User: How does a small helical binder grip a surface where nonpolar patches lie among charged side chains and exposed backbone? The target is a DUF4174 domain-containing protein from Rhodobacterales.

Target: MKIKLSVFTAVFVASLSGASLAQDVTVDPPAVVTVDPAQMIRPAAEVTLDEFLWIKRPVVVFADNPADPRYVEQMDLLTSRLDPLDERDVVIITDTDPKARSAVRQELRPRGFSLTVLTKDGTIIFRSPAPRSEREISAAIDAVPLRRQEIRDRLNTVRE

Starting binder, 64 residues: QDESPFDENGNFPMSRERLVRLYRLIYYLRVRREGGEPDEEDFEEFLEEMMREYEEYYREYLRQ

Predicted structure:
């Protein structure tokens, strides 16, 4: 990554010198995460819900504009805690361009900001017109019978 | 969350530092998908545009 000397050095002479070469903020996600965000976060224009059936749990974040404060808050809440979502096989699908009429948007038909969380079989767990924390989303996922069965199966695979 | 997205002055429901960090991640993901390499000058232009749009959107939001 190229670092502009004038921006980081001049501004940070007194106290903020770390920001000019802060490796923890340049290429990697801001949170302490072990998962690659590029594998977890997919634009809706590049995917279909069908490709995730029985593989991932879509967490779909809709907005009319990527600058929508609700979209920004929701993405911050999700990207700050990617590891718990990855543990639950979540894929985050983003759609901030209603004019593109993505297959995901046509199927789920949101209005404005909308959060939609689906099970692996394509069933909607819930929709929300407001941002939800990762913990709220994980709790809703964990309450679904399909998830309870999956957890039991994973505990048993260690045996053989 | 049931909390208001506004600070006490009705501006920036998220700290500027967190907002910049989020847009840096978004920029990084876009560039990687396009097969390019991250570039700080390009990011600064992207960020300036996103911050301008965020302020405009937020101003419209406050008028509702």
């Amino acid at each position: 990554m190229k670092i502009k000397l004038s921006v980081f050095t001049a501004v940070f002479v007194a106290s903020l010198s770390g920001a000019s070469l802060a490796q923890d903020v340049t290429v990697d996600p801001p949170a302490v995460v072990t998962v690659d965000p590029a594998q977890m976060i997919r634009p809706a224009a590049e995917v279909t819900l069908d490709e995730f059936l029985w593989i991932k749990r879509p967490v779909v974040v809709f907005a009319d504009n990527p600058a929508d404060p609700r979209y920004v808050e929701q993405m911050d809440l999700l990207t700050s805690r990617l590891d718990p979502l990855d543990e639950r096989d979540v894929v985050i699908i983003t759609d901030t361009d209603p004019k593109a009429r993505s297959a995901v948007r046509q199927e789920l038909r949101p209005r404005g900001f909308s959060l939609t969380v689906l099970t692996k079989d394509g069933t909607i767990i819930f929709r929300s017109p407001a941002p939800r924390s990762e913990r709220e989303i994980s709790a809703a996922i964990d309450a679904v019978p399909l998830r309870r069965q999956e957890i039991r199966d994973r505990l048993n695979t260690v045996r053989e | 969350q049931d909390e208001s997205p506004f600070d006490e002055n009705g501006n920036f429901p998220m700290s500027r530092e967190r907002l910049v960090r989020l847009y840096r991640l978004i920029y990084y993901l876009r560039v990687r998908r396009e097969g390019g390499e991250p570039d700080e000058e390009d990011f600064e232009e992207f960020l300036e545009e996103m911050m301008r749009e965020y302020e405009e959107y937020y101003r419209e939001y406050l008028r509702q």

Advisor: It has to cover the nonpolar patches without stranding polar groups away from water. All structures here are computed, and each binding change reflects how a model rates the variant's interface, not a measurement.

User: The first step puts asparagine in place of the binder's Leu25, which touches target Pro37 and Thr79, and lysine in place of Glu41, which has no steady contact. What happens?

Advisor: Predicted affinity decreases, and the model finds no reliable pose. Losing leucine's nonpolar contact is a plausible cause, though the mutations aren't tested separately. The starting binder remains the working design.

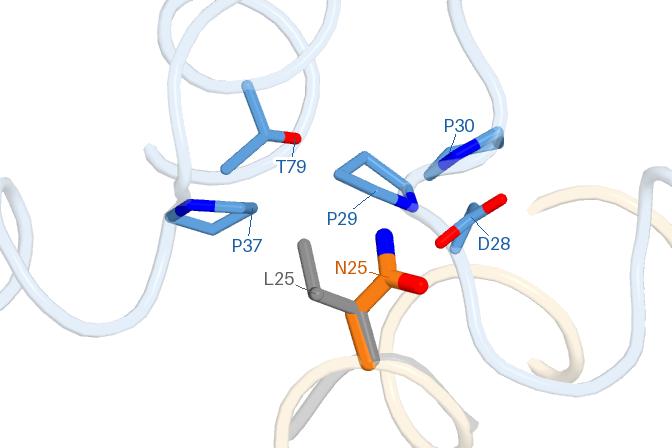
Asparagine (orange) in place of Leu25 (gray), overlaid on the earlier pose near target Pro37 and Thr79 (blue). Only one of the repeated predictions is pictured each time, with dashes for its possible hydrogen bonds; the description keeps to bonds found in a majority of the models.

User: What about leucine in place of Met14, a loop residue against target Val72 and Asp76, with phenylalanine in place of Ile26, which lacks a steady partner on the first helix?

Advisor: The pair is predicted to strengthen binding, and both carry forward. The pose shifts, Leu14 keeps the same partners, and Phe26 reaches target Tyr71 and Met75. That added aromatic packing may explain the gain, though Leu14 could contribute.

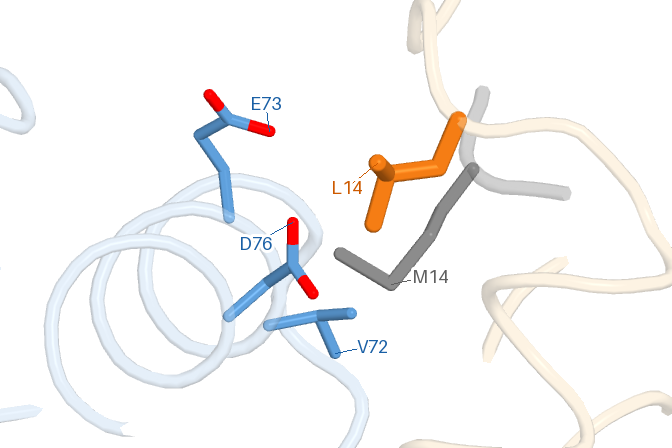
Leucine in place of Met14, beside target Val72, Glu73 and Asp76.

User: And phenylalanine in place of Leu14, against target Val72 and Asp76?

Advisor: Predicted affinity decreases, so leucine stays. The ring adds contact with target Glu73, but the binder moves, suggesting that it fits this partly acidic spot poorly.

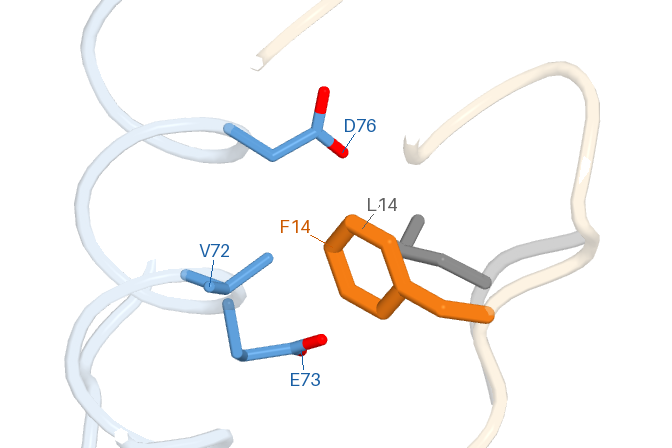
Phenylalanine in place of Leu14, near target Val72, Glu73 and Asp76.

User: Next is glutamate in place of Arg33, which now rests on target Pro43.

Advisor: Predicted affinity increases, and Glu33 joins the working design. It touches target Ala45 in a shifted pose. Binder Arg32 gives up its salt bridge to target Asp36 and hydrogen-bonds to the backbone of target Ala38 and Ile41. Removing a positive charge may help it settle there, close to target Arg42.

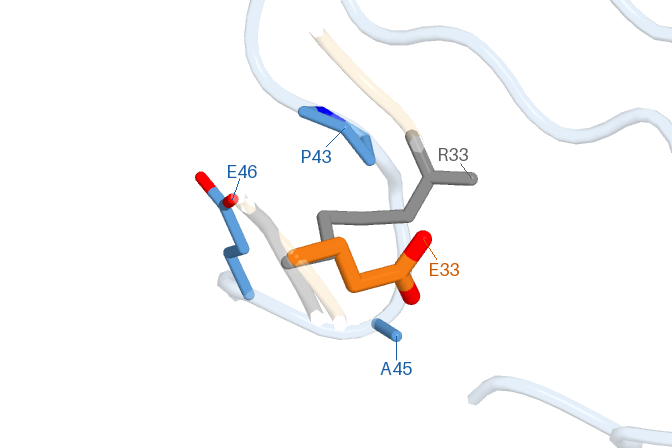
Glutamate in place of Arg33, overlaid in the new pose with target Pro43, Ala45 and Glu46.

User: Suppose we put leucine in place of Glu33, against target Ala45, and valine in place of Glu53, which hydrogen-bonds from the second helix to target Asn65?

Advisor: Predicted affinity is essentially unchanged, and both glutamates stay. Leu33 touches target Ala45 and Glu46, while Val53 meets target Ala67. Position 33 may therefore benefit more from losing arginine than from gaining an acid.

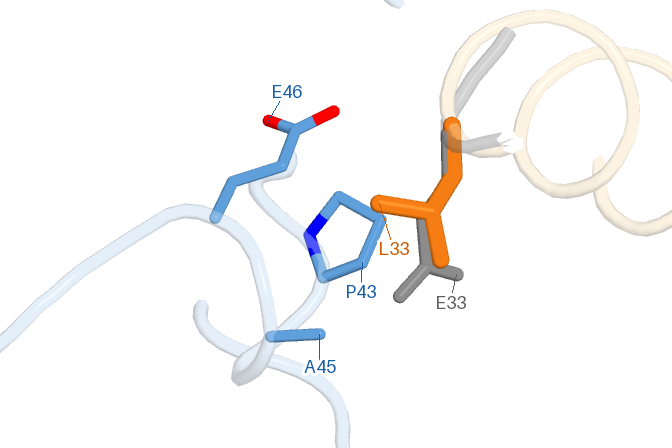
Leucine in place of Glu33, beside target Pro43, Ala45 and Glu46.

User: How about lysine in place of Leu22, against target Met75 and Asp76, plus methionine in place of Phe26, against target Tyr71 and Met75?

Advisor: Together they are predicted to weaken binding sharply, leaving no credible pose, and are dropped. Burying a charge, losing the ring, or both could disrupt packing on this target helix.

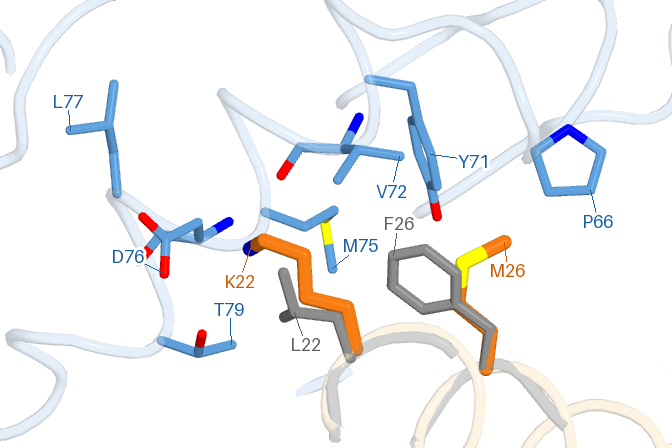
Lysine in place of Leu22 and methionine in place of Phe26, overlaid on the earlier pose near target Tyr71, Met75 and Asp76.

User: What does arginine do in place of Leu25, which lies on target Pro37?

Advisor: Predicted affinity decreases steeply, with no dependable pose, so Leu25 stays. As the asparagine variant also suggests, the proline ring seems to need a nonpolar neighbor.

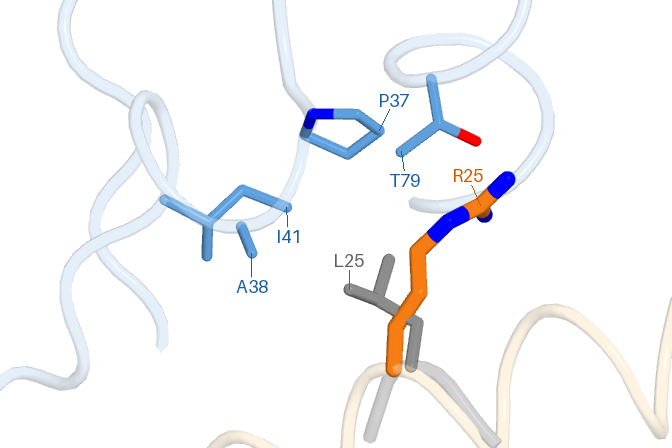
Arginine in place of Leu25, overlaid on the earlier pose near target Pro37, Ala38 and Ile41.

User: Take phenylalanine in place of Leu29, against target Ala38 and Ile41, with valine in place of Tyr54, against target Ala67, Pro69 and Val72.

Advisor: This step is predicted to weaken binding greatly and isn't kept. The pose shifts and Phe29 adds target Pro43, but Val54 retains only Ala67. Valine is probably too short to span tyrosine's patch, although the new ring may share the blame.

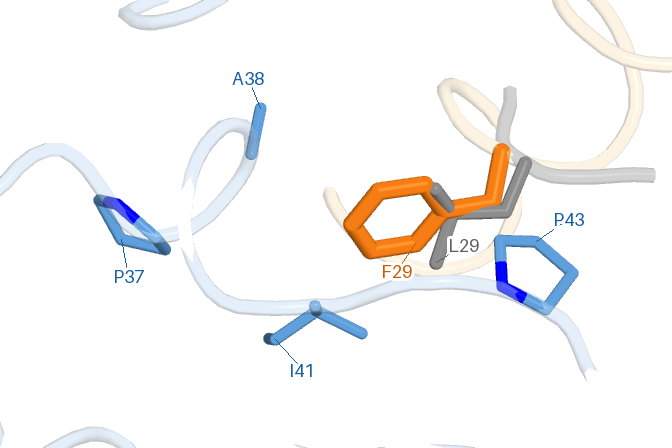
Phenylalanine in place of Leu29, near target Ala38, Ile41 and Pro43.

User: And valine in place of Phe26, against target Tyr71 and Met75, with tryptophan in place of Leu29, against target Ala38 and Ile41?

Advisor: Predicted affinity decreases, and the working design stands. Val26 touches target Pro66 instead, Trp29 meets target Ile41 and Pro43, and binder Arg32 loses both backbone hydrogen bonds. Shrinking one side chain while enlarging the other may tip the helix out of position.

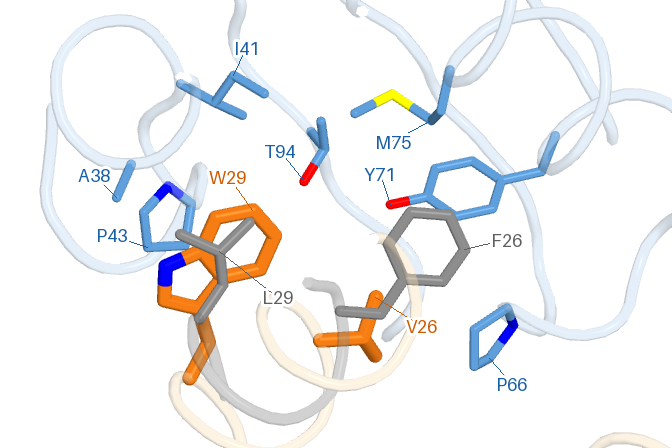
Valine in place of Phe26 and tryptophan in place of Leu29, with target Ile41, Pro43, Pro66, Tyr71 and Met75.

User: Then comes tyrosine in place of Arg21, which has no steady contact, and leucine in place of Tyr57, which touches target Asn65, Ala67, Asp68 and Pro69.

Advisor: These mutations are predicted to strengthen binding, and both are kept. Tyr21 only grazes target Pro37, while Leu57 retains target Ala67 and Pro69. In the shifted pose, binder Arg18 hydrogen-bonds to target Asp76's backbone and binder Tyr61 meets target Arg70. Better overall seating may be the reason, but neither mutation can be credited alone.

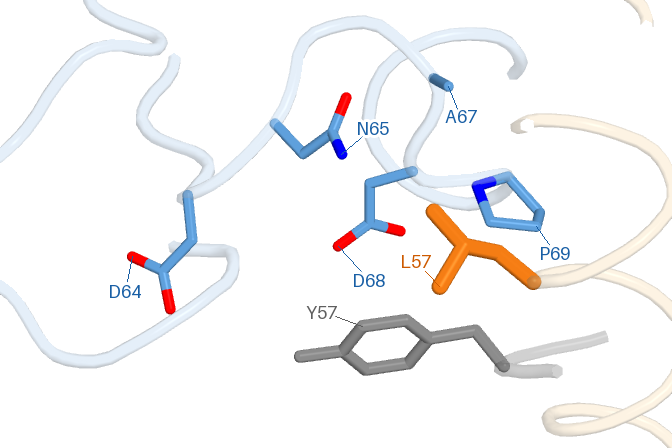
Leucine in place of Tyr57, beside target Asn65, Ala67, Asp68 and Pro69.

User: What about tyrosine in place of Leu22, now against target Asp76?

Advisor: Predicted affinity decreases markedly, so it is discarded. Tyr22 covers target Tyr71, Val72 and Met75, while binder Phe26 loses Tyr71 and Met75, and binder Arg18 loses its backbone bond. The new ring appears to displace its neighbors.

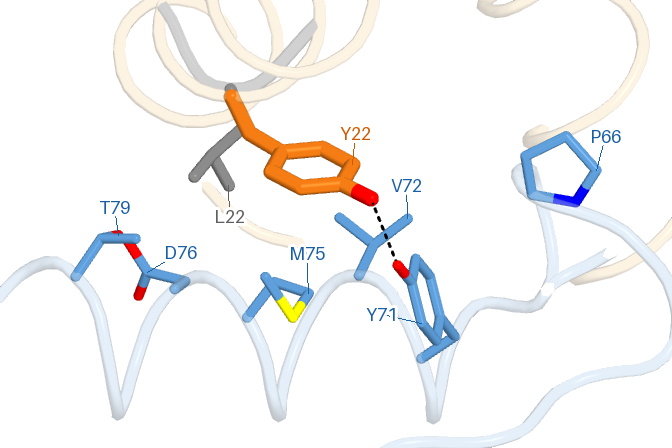
Tyrosine in place of Leu22, near target Tyr71, Val72, Met75 and Asp76.

User: And isoleucine in place of that same Leu22, against target Asp76?

Advisor: It is predicted to weaken binding, and leucine remains. Ile22 adds target Val72, but binder Glu33 loses target Pro43 and Glu46. Branching nearer the backbone may alter how the helix sits.

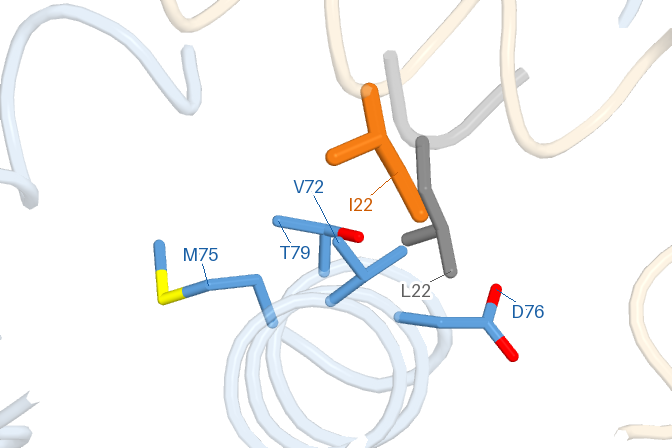
Isoleucine in place of Leu22, beside target Val72 and Asp76.

User: Consider leucine in place of Phe26, against target Tyr71 and Met75, with alanine in place of Glu53, hydrogen-bonded to target Asn65.

Advisor: Predicted affinity decreases, and neither is adopted. Leu26 just brushes target Tyr71, and Ala53 scarcely reaches target Ala67. Since the earlier Val53 variant holds level without that hydrogen bond, the missing ring is the likelier cause.

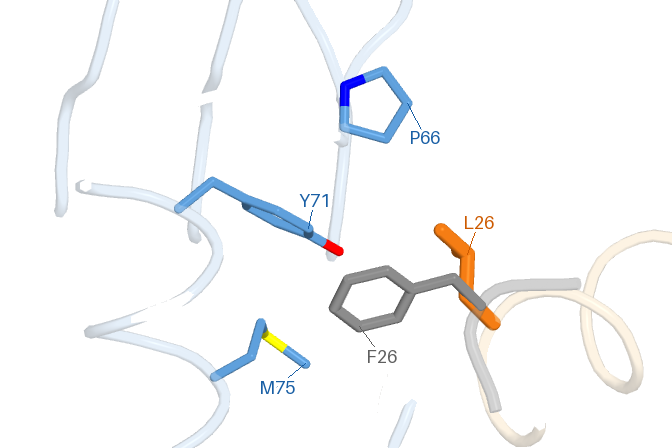
Leucine in place of Phe26, near target Tyr71 and Met75.

User: What follows from methionine in place of Leu14, against target Asp76, and asparagine in place of Leu29, against target Ile41?

Advisor: Predicted affinity decreases substantially, so both leucines stay. Met14 touches target Val72 and Asp76. Asn29 meets target Pro43 and hydrogen-bonds to target Ile41's backbone, while binder Arg32 loses its bond there. That exchange probably fails to repay the lost nonpolar packing, though Met14 may cost something too.

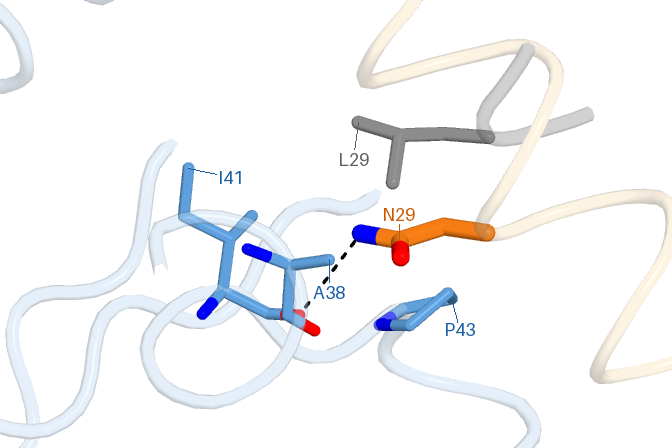
Asparagine in place of Leu29, with target Ala38, Ile41 and Pro43.

User: How about lysine in place of Glu3 and phenylalanine in place of Val31, neither steadily touching the target?

Advisor: The combination is predicted to weaken binding and is set aside. Neither gains a steady partner, and although binder Glu33 loses target Pro43, the contacts offer no clear explanation.

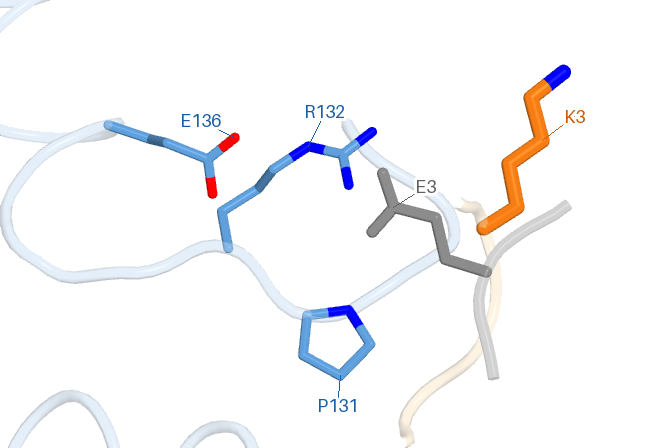
Lysine in place of Glu3, with target Pro131, Arg132 and Glu136.

User: And glutamate in place of Arg32, which bonds to the backbone of target Ala38 and Ile41, pairs with target Glu46 and sits near target Arg42?

Advisor: Predicted affinity decreases, so arginine stays. Glu32 forms a salt bridge with target Lys4 but cannot donate hydrogen bonds to backbone carbonyls. Those bonds and the Glu46 pairing apparently outweigh repulsion from Arg42.

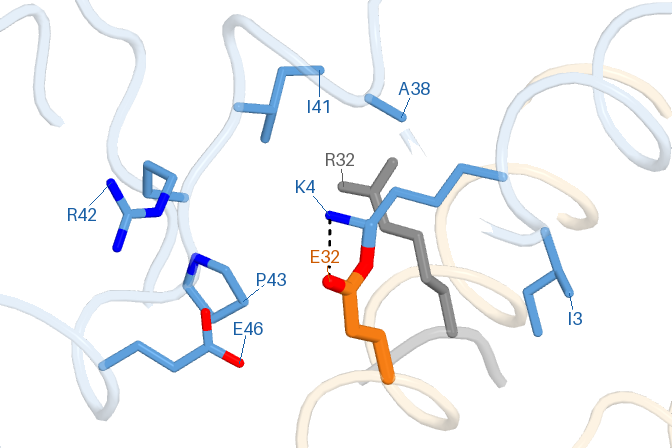
Glutamate in place of Arg32, near target Lys4, Ala38, Ile41, Arg42 and Glu46.

User: Which design comes out best, and what does this target want?

Advisor: The best carries Leu14, Tyr21, Phe26, Glu33 and Leu57, with a confidently modelled interface and far higher predicted affinity than the start.

Final binder: QDESPFDENGNFPLSRERLVYLYRLFYYLRVREEGGEPDEEDFEEFLEEMMREYEELYREYLRQ

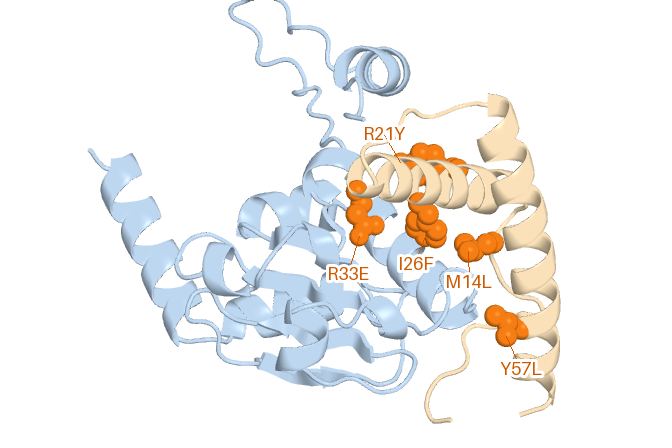
The final complex, with the target pale blue, the binder pale orange and the changed side chains as orange spheres.

The predictions favor a nonpolar face on the binder's first helix: leucines at 22, 25 and 29 against target Asp76, Pro37 and Ile41, and phenylalanine at 26 against target Tyr71 and Met75. Arginines flank it, Arg18 pairing with target Asp76, and Arg32 with target Glu46 and nearby backbone. Leucine suits loop position 14, while Tyr54 and Leu57 cover target Ala67 and Pro69.

They disfavor arginine at 33, rings at 14 or 22, isoleucine at 22, charge at 25 and an acid at 32. Paired mutations also argue, less firmly, against shrinking 26 or 54 and against polar residues at 22, 25 or 29. An added contact seems worthwhile only when its neighbors keep their grip.